The target was an AhpC/TSA family protein from Chitinophaga ginsengisoli.

Target sequence: MLISCNSTATNTNEIPDFNILLTDSSNFKTSSIPQGNPVAFVFFHPECDECQNETRDIINNIDKLKKINFYFISVASFKDIKSFKEQFGLTKYSNIVVGKDNMFSFPKFFEDANKIPFIAIFNRERKLKLILKGGFNADEVLEELKK

Starting antibody Fv, numbered sequentially along each chain: VH: EVQLQESGPSLVKPSQTLSLTCSVTGDPITLHGWSWIRKFPGNKLEYMGYIDFSGDTSYHPSLKSRISITRDTSKNQYYLQLNSVTTEDTATYYCARRPYEYWGQGTSVTVSS VL: DIVLTQSPATLSVTPGDSVSLSCRASQSIEIFLHWYQQKSHESPRLLIKYASTLHSGIPSRFSGSGSGTDFTLSINSVETEDFGMYFCQQILQELYTFGGGTKLEIK

Modelled complex:
């Protein structure tokens, strides 16, 4: 009779509702994310080596990933987040949004976000499909999203 | 492998400017943030400031009026300048790479008449 | 301004003992905390990154835990080379402030 009440994390199976402070200082609620496309939250630190490598992998494969809406979010300083966006030229990609999790909300929805980088991917039906802790692979992500 | 090495004077007189160089090998300095940190007698560490990917700086508020951090990307070096030093600036100075703080060996600086 | 408070200030132990060092943040820093060791006349050595991730090359007797405001560095079976200073560092905000340190010394 030992069913763990704390078992599998409080990883939400639906897109959580929280605020992102965008790099233009405007507020963006995740409830405003357009329906119909997969959504990926990328939880990162601007100067983390693994986070930078993962960002390069996403950019290098961006043509395959055009249908996925990426939300790069960090709790780091706003200055460092803006610098990261410029360092990687993320402004060029209409499907990439970069901002600050200014209320420290994201880790409350994902216990596994205790290590970075961390990616949570929701399918077109807005259901959690994939969690990645580094090792982003575009072809594997796309294959999982078809299922 | 990243390696950092501080260089500069070991003795500086009060009211003068302390100038240190950090020479970096193994990584281009344009890909990371780089910091200056010092350890006072008594083993207290103070984060003095840093220069980020883009060349923007941030400084400890207590030092803001007299500190400058700059870089030369062609030499893969960055620099500390601390104006108007006093004996309270006597410390071991370290350069380090953010955020994991890969550290140089440190250089001991004494401020004395 | 984020203040890190380390306790105890000094911890006296015999080699072979297991110990825990505490770091408390004045506000939540989530997992954005590093642990360093510094021996006399050496530069700081990164032990644990992001609260719980063991840095490459660090012995497995070191471990870190915690999130939010309360963090612990644990050393299982202290060895003679482990004596020295231990610092926590927050890496959430711009200036990555340090705790005041814990001195681990031989009893």
């Amino acid at each position: 009779m030992l069913i763990s009440c704390n078992s599998t994390a409080t990883n939400t199976n639906e897109i959580p509702d929280f605020n992102i402070l965008l790099t233009d200082s405007s507020n963006f609620k995740t409830s405003s994310i357009p329906q119909g496309n997969p959504v990926a939250f990328v939880f990162f630190h601007p100067e983390c080596d693994e986070c930078q490598n993962e960002t390069r992998d996403i950019i290098n494969n961006i043509d395959k990933l055009k249908k996925i809406n990426f939300y790069f979010i960090s709790v780091a300083s706003f200055k460092d987040i803006k610098s990261f966006k410029e360092q990687f030229g993320l402004t060029k990609y209409s499907n990439i949004v970069v901002g600050k999790d200014n209320m420290f909300s994201f880790p409350k929805f994902f216990e596994d976000a205790n290590k970075i980088p961390f990616i949570a991917i929701f399918n077109r039906e807005r259901k959690l499909k994939l969690i990645l802790k580094g090792g982003f692979n575009a072809d594997e992500v796309l294959e999982e999203l078809k299922k | 492998e990243v390696q950092l090495q501080e260089s500069g004077p070991s003795l500086v007189k009060p009211s003068q400017t302390l100038s240190l160089t950090c020479s970096v090998t193994g990584d281009p300095i344009t890909l990371h943030g780089w910091s200056w940190i010092r350890k006072f007698p008594g083993n207290k560490l103070e984060y003095m400031g840093y220069i980020d990917f883009s060349g923007d700086t941030s400084y400890h508020p207590s030092l803001k009026s007299r500190i400058s951090i700059t870089r030369d990307t062609s030499k893969n070096q960055y620099y500390l300048q601390l104006n108007s030093v006093t004996t309270e600036d006597t410390a071991t100075y370290y350069c380090a790479r953010r955020p994991y703080e890969y550290w140089g060996q440190g250089t001991s600086v004494t401020v004395s008449s | 301004d984020i203040v890190l408070t380390q306790s105890p200030a000094t911890l006296s132990v015999t080699p072979g003992d297991s110990v825990s060092l505490s770091c408390r943040a004045s506000q939540s820093i989530e997992i954005f905390l590093h642990w360093y060791q510094q021996k006399s006349h050496e530069s700081p050595r990164l032990l644990i990154k992001y609260a719980s991730t063991l840095h490459s090359g660090i012995p497995s007797r070191f471990s870190g835990s915690g999130s939010g405001t309360d963090f612990t560095l644990s050393i299982n079976s202290v060895e003679t080379e482990d004596f020295g200073m231990y610092f926590c560092q927050q890496i959430l905000q711009e200036l990555y402030t340090f705790g005041g340190g814990t001195k681990l010394e031989i009893k």

All structures and outcomes here were computed rather than measured, and real binding may differ.

## Step 1: Heavy 31 and 100

Heavy Leu31→Met was paired with heavy Tyr100→Trp. Leu31 had only grazed target Gln52 and Gln87, and Tyr100 had no stable contact. The mutant was classified as affinity-reducing in the prediction, so the starting design remained the template, the best design so far. The variant could not be placed reliably on the target, leaving the loss unexplained.

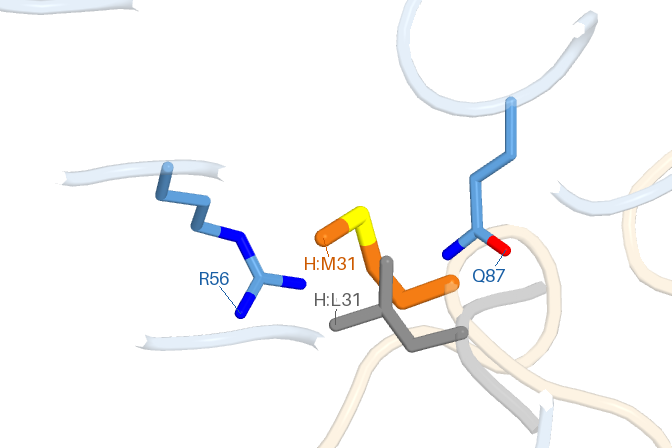
Heavy Leu31→Met near target Arg56 and Gln87, with the old side chain gray, the new one orange and target residues blue. Here and below, any dashes link polar atoms that lie close in one sampled model; some don't hold up in repeat predictions, and the text doesn't count them.

## Step 2: Heavy 50 and light 92

Heavy Tyr50→Met replaced a hydrogen-bond partner of target Asp80, while light Leu92→Ile reshaped a side chain resting against target Val75 and Phe104. The predicted outcome was a loss of affinity. No dependable complex emerged. Losing the tyrosine hydroxyl may have mattered, but the two substitutions were not separated.

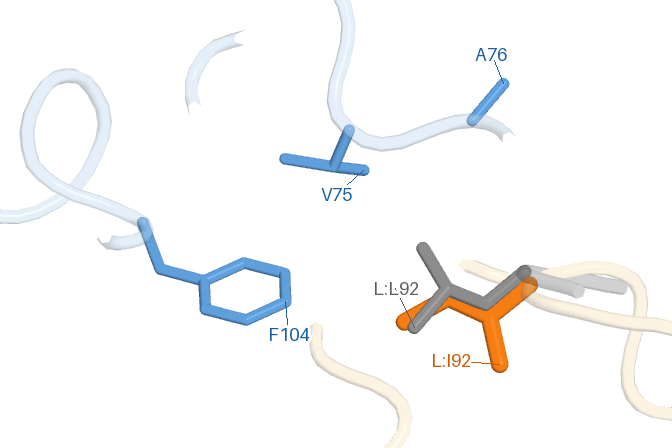
Light Leu92→Ile beside target Val75, Ala76 and Phe104.

## Step 3: Heavy 50 and 97

Heavy Tyr50→Arg and heavy Arg97→Lys altered, respectively, the hydrogen bond to target Asp80 and a salt bridge to target Asp49. The variant was expected to bind less strongly than the template. Its placement was uncertain, which suggested that positive charge alone did not satisfy these carboxylates; reach and geometry probably counted too.

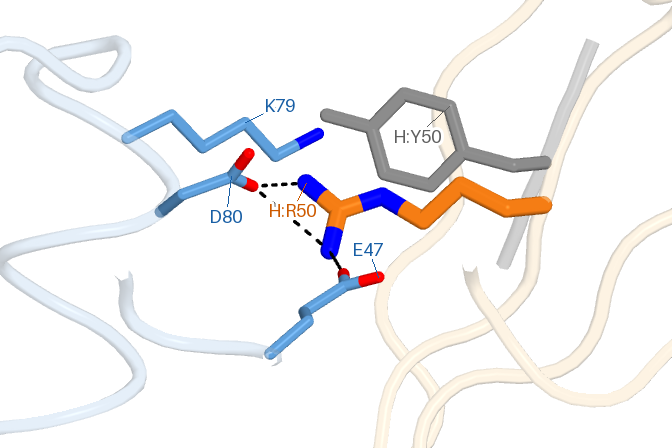
Heavy Tyr50→Arg with target Glu47, Lys79 and Asp80.

## Step 4: Light 28 and 96

Light Ser28→Ala accompanied light Tyr96→Asn. The serine had brushed target Phe104, and the tyrosine target His45, Glu47 and Asp80. The prediction classed the pair as affinity-reducing. No trustworthy contacts could be read, although replacing a large ring with a short amide may have left a gap.

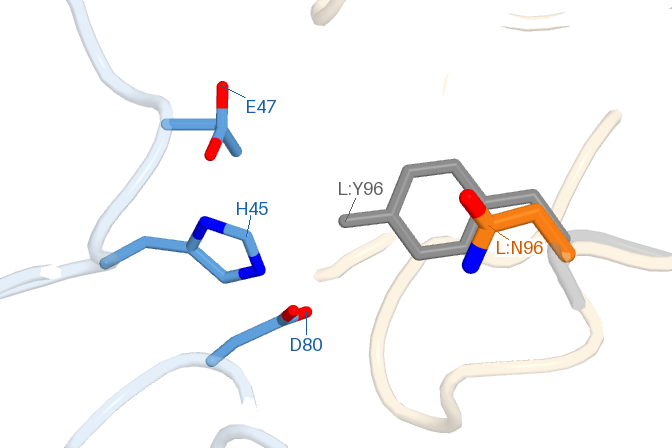
Light Tyr96→Asn near target His45, Glu47 and Asp80.

## Step 5: Heavy 33 and 58

The substitutions were heavy Gly33→Tyr, at a faint contact with target Glu47, and heavy Ser58→Asn, at a hydrogen bond to target Lys79. A loss of affinity was predicted. The binding arrangement was unresolved, so crowding by a ring where there had been no side chain was only a possible cause.

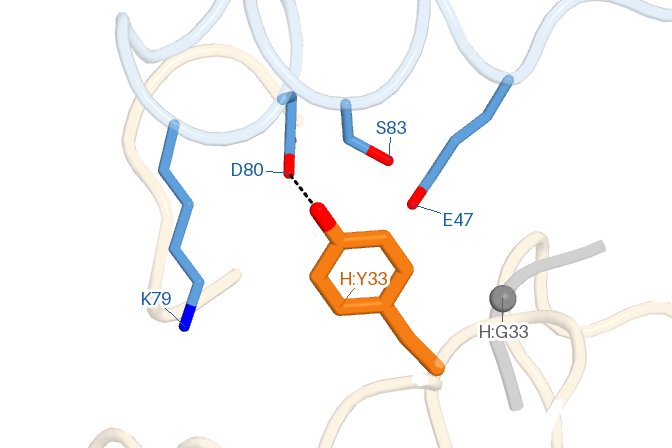
Heavy Gly33→Tyr with target Glu47, Lys79, Asp80 and Ser83.

## Step 6: Light 32 and 92

Light Phe32→Leu was combined with light Leu92→Ile. Phe32 had lain against target His45 and Val75, and Leu92 against target Val75 and Phe104. The variant was predicted to bind far more strongly and became the template.

Both new residues kept those partners. Leu32 also reached target Ala76, and the Ile92 backbone hydrogen-bonded to that of target Ser77. Light Glu30 and Ile31 gained packing with target Val75 and Ile116, respectively, and heavy Tyr50 bonded to target Lys79, although light Lys49 lost its salt bridge to target Glu50. The smaller leucine may have let the loops settle closer, but neither substitution was tested alone.

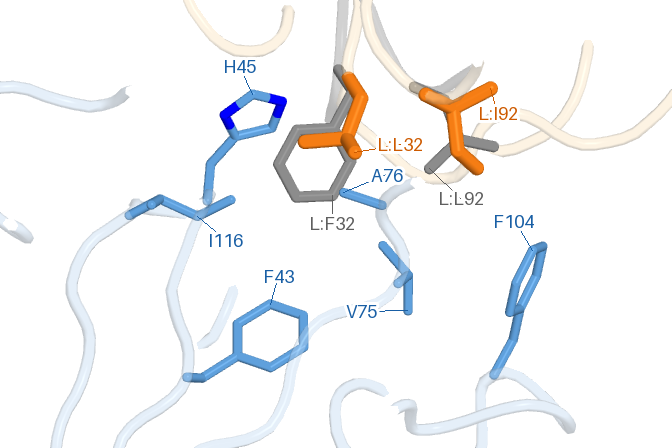
Light Phe32→Leu and Leu92→Ile among target Phe43, His45, Val75, Ala76, Phe104 and Ile116.

## Step 7: Heavy 52 and light 31

Heavy Asp52→Asn came with light Ile31→Phe. Asp52 had skirted target Lys79 and Ser83, while Ile31 lay along target Asn114, Lys115 and Ile116. The computed classification was strongly affinity-reducing.

Asn52 hydrogen-bonded to target Asp80 and Ser83, and Phe31 met target Phe43, Pro107 and Asn114. However, the antibody shifted, losing hydrogen bonds to target Gln87 and Lys79 and bringing heavy Asp27 near the like-charged target Asp49. The rearrangement apparently cost more than the new contacts supplied.

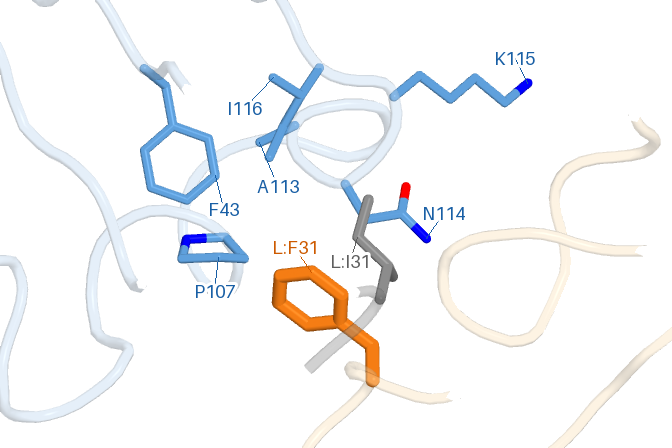
Light Ile31→Phe with target Phe43, Pro107 and Ala113 through Ile116.

## Step 8: Light 31 and 53

Light Ile31→Phe was tried again beside target Asn114 through Ile116, now with light Thr53→Arg, at a marginal contact with target Lys115. The predicted outcome was a gain of affinity, and both substitutions entered the template.

Phe31 nestled against target Phe43, Asn114 and Ile116, a plausible setting for an aromatic ring. The long, positive Arg53 formed a salt bridge with target Glu50 and a hydrogen bond to the Ile116 backbone. Either could have helped, and suspicion for the previous loss moved toward heavy Asn52.

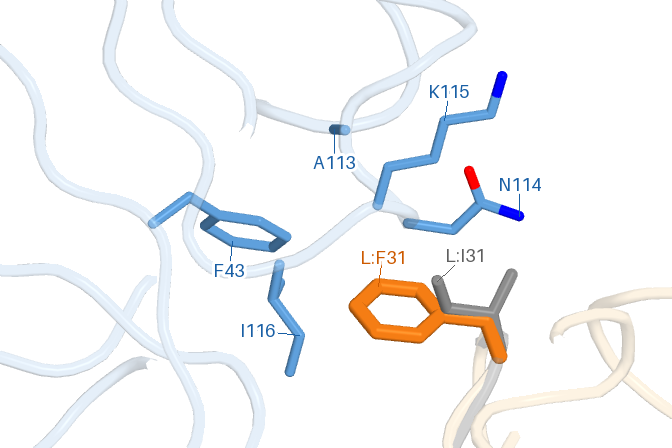
Light Ile31→Phe beside target Phe43 and Ala113 through Ile116.

## Step 9: Heavy 52 and light 30

Heavy Asp52→Asn, at a slight contact with target Ser83, was paired with light Glu30→Ser, which shortened a side chain spanning target Val75, Phe104 and Pro107. Modelled binding was far weaker than the template's.

Ser30 retained little of that packing, probably for lack of reach. Asn52 bonded to target Ser83, but the hydrogen bonds from heavy Leu31 to target Gln87 and heavy Tyr50 to target Lys79 disappeared again.

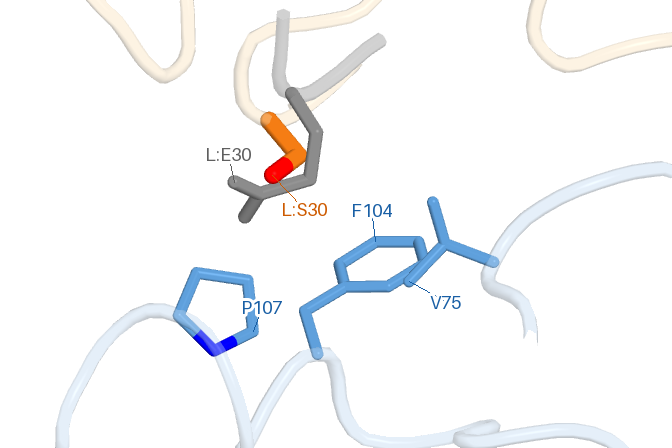
Light Glu30→Ser near target Val75, Phe104 and Pro107.

## Step 10: Heavy 52 and light 29

Heavy Asp52→Asn, next to target Ser83, was joined by light Ile29→Val, at a position without lasting target contact. The mutant was predicted to be strongly affinity-reducing.

Val29 stayed out of the interface. Asn52 again gained the Ser83 bond while the same two bonds were lost, and heavy Phe53 traded target Glu86 for Glu47. Three large losses with different partners implicated Asn52, perhaps because removing the charge repositioned its loop.

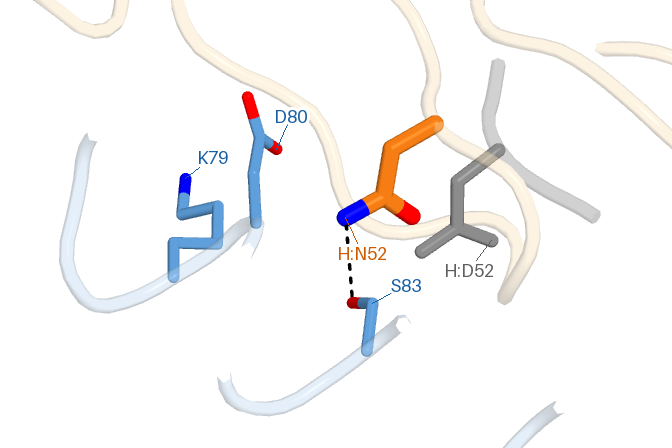
Heavy Asp52→Asn with target Lys79, Asp80 and Ser83.

## Step 11: Heavy 98 and 102

Heavy Arg98→His was made with heavy Tyr102→Ile. Arg98 had lain against target Glu47 and formed salt bridges with it and Asp80; Tyr102 had no consistent partner. A large loss of affinity was predicted. No reliable complex was obtained, but histidine, shorter and mostly neutral, was unlikely to bridge both acids.

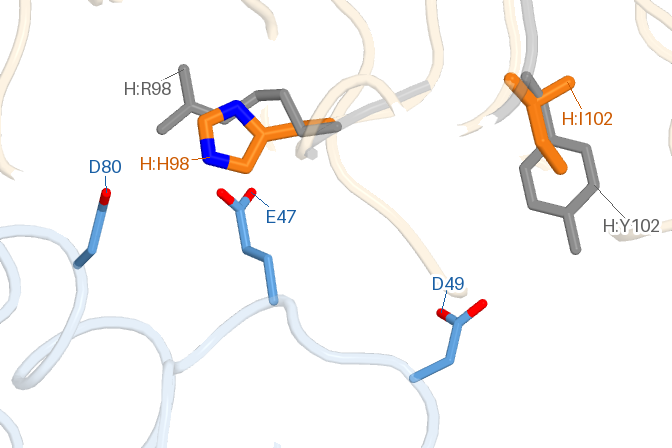
Heavy Arg98→His and Tyr102→Ile laid onto the template's pose, with target Glu47, Asp49 and Asp80.

## Step 12: Heavy 99 and light 29

Heavy Pro99→Asn replaced a ring touching target Glu47, and light Ile29→Val again changed a noncontacting residue. The variant was expected to bind more strongly than the template, and both substitutions were carried forward.

Asn99 kept the packing and added hydrogen bonds to the target's Glu47 backbone and Asp49. Light Glu94 gained a salt bridge to target Lys79, while heavy Tyr50 lost its bonds to target Lys79 and Asp80. Val29 still made no steady contact, so the likelier contributor was asparagine, which can donate hydrogen bonds where proline cannot.

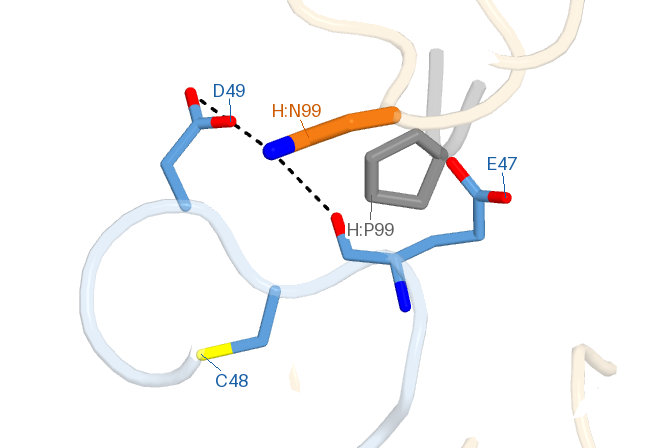
Heavy Pro99→Asn beside target Glu47, Cys48 and Asp49.

## Step 13: Heavy 31 and 58

Heavy Leu31→Ile accompanied heavy Ser58→Thr. Leu31 had bonded through its backbone to target Gln87, and Ser58 had scarcely reached target Lys79. The predicted classification was affinity-neutral, and the template was kept.

Ile31 preserved the backbone bond. Thr58 hydrogen-bonded to Lys79, but light Glu94 exchanged its salt bridge with that lysine for packing, so the changes may have cancelled.

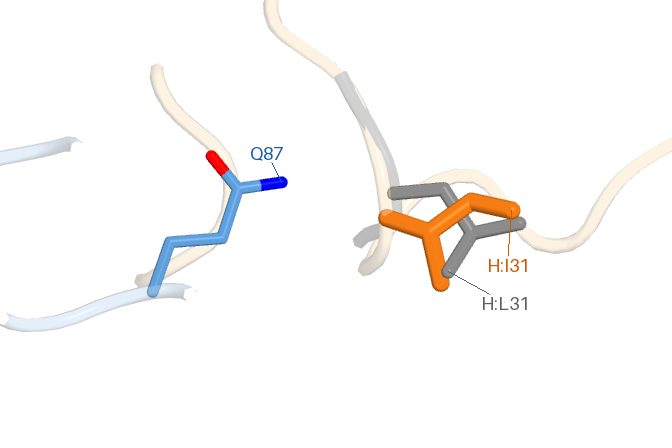
Heavy Leu31→Ile near target Gln87.

## Step 14: Light 92 and 96

Light Ile92→Leu reverted a residue contacting target Ser77 and Phe104. Light Tyr96→Arg replaced one that by now rested on target Glu47 and hydrogen-bonded to Asp80. The predicted outcome was a loss of affinity.

Leu92 kept both contacts. Arg96 formed a salt bridge with Asp80 but gave up the Glu47 packing, and light Ser28 and Glu30 lost hydrophobic contacts. The new charge pair, even with added packing elsewhere, apparently did not compensate.

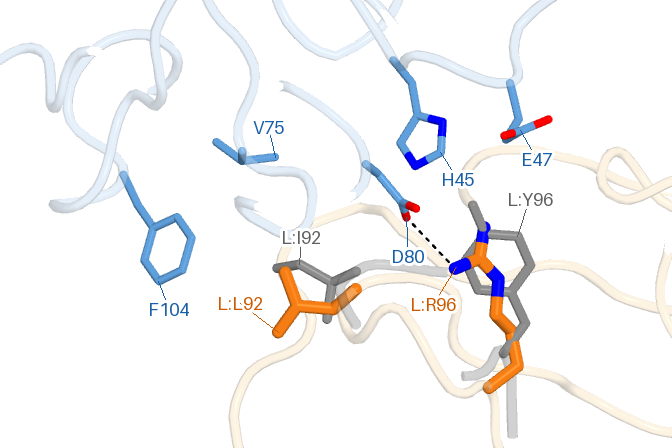
Light Ile92→Leu and Tyr96→Arg with target His45, Glu47, Val75, Asp80 and Phe104.

## Step 15: Heavy 53 and light 50

Heavy Phe53→Gln was combined with light Tyr50→Phe. Phe53 had covered Ser83, Glu86 and Gln87 on a target helix, and light Tyr50 had touched target Ile116. The variant was predicted to bind less strongly than the template.

Gln53 engaged only Gln87, by packing and a hydrogen bond, while Phe50 added target His45 and Cys48. Reduced helix coverage and loss of the light Glu94 salt bridge may have outweighed these additions.

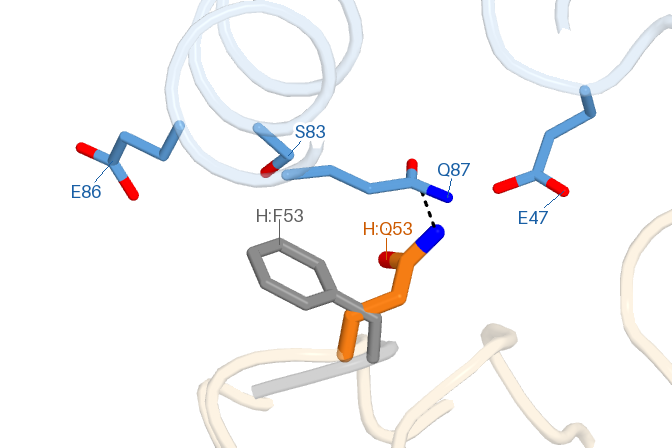
Heavy Phe53→Gln near target Glu47, Ser83, Glu86 and Gln87.

## The resulting design

The best design came from step 12 and was predicted to bind far more strongly than the start. It carried heavy Pro99→Asn and light Ile29→Val, Ile31→Phe, Phe32→Leu, Thr53→Arg and Leu92→Ile.

Final sequences: VH: EVQLQESGPSLVKPSQTLSLTCSVTGDPITLHGWSWIRKFPGNKLEYMGYIDFSGDTSYHPSLKSRISITRDTSKNQYYLQLNSVTTEDTATYYCARRNYEYWGQGTSVTVSS VL: DIVLTQSPATLSVTPGDSVSLSCRASQSVEFLLHWYQQKSHESPRLLIKYASRLHSGIPSRFSGSGSGTDFTLSINSVETEDFGMYFCQQIIQELYTFGGGTKLEIK

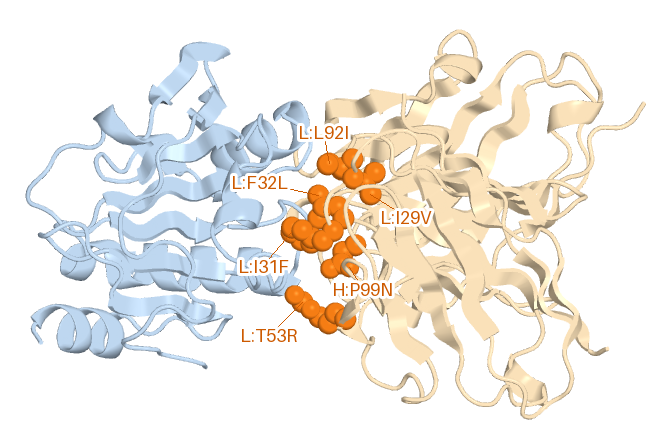
The final complex, with the target pale blue, the binder pale orange and side chains differing from the start as orange spheres.

At the target's acidic Glu47, Asp49 and Asp80, the predictions favored arginines at heavy 97 and 98, a hydrogen-bonding amide at heavy 99 and tyrosine at light 96. Target Lys79 was met by acids, heavy Asp56 and light Glu94, and the adjoining helical surface by an aromatic ring at heavy 53.

Across target Phe43, Val75, Phe104 and Ile116, they favored close packing: a long side chain at light 30, phenylalanine at light 31 and branched aliphatic residues at light 32 and 92, with light Arg53 reaching the Ile116 backbone.

Although substitutions were always paired, the predictions argued most strongly against asparagine at heavy 52 and histidine at heavy 98, and more generally against trading broad packing for a single polar contact.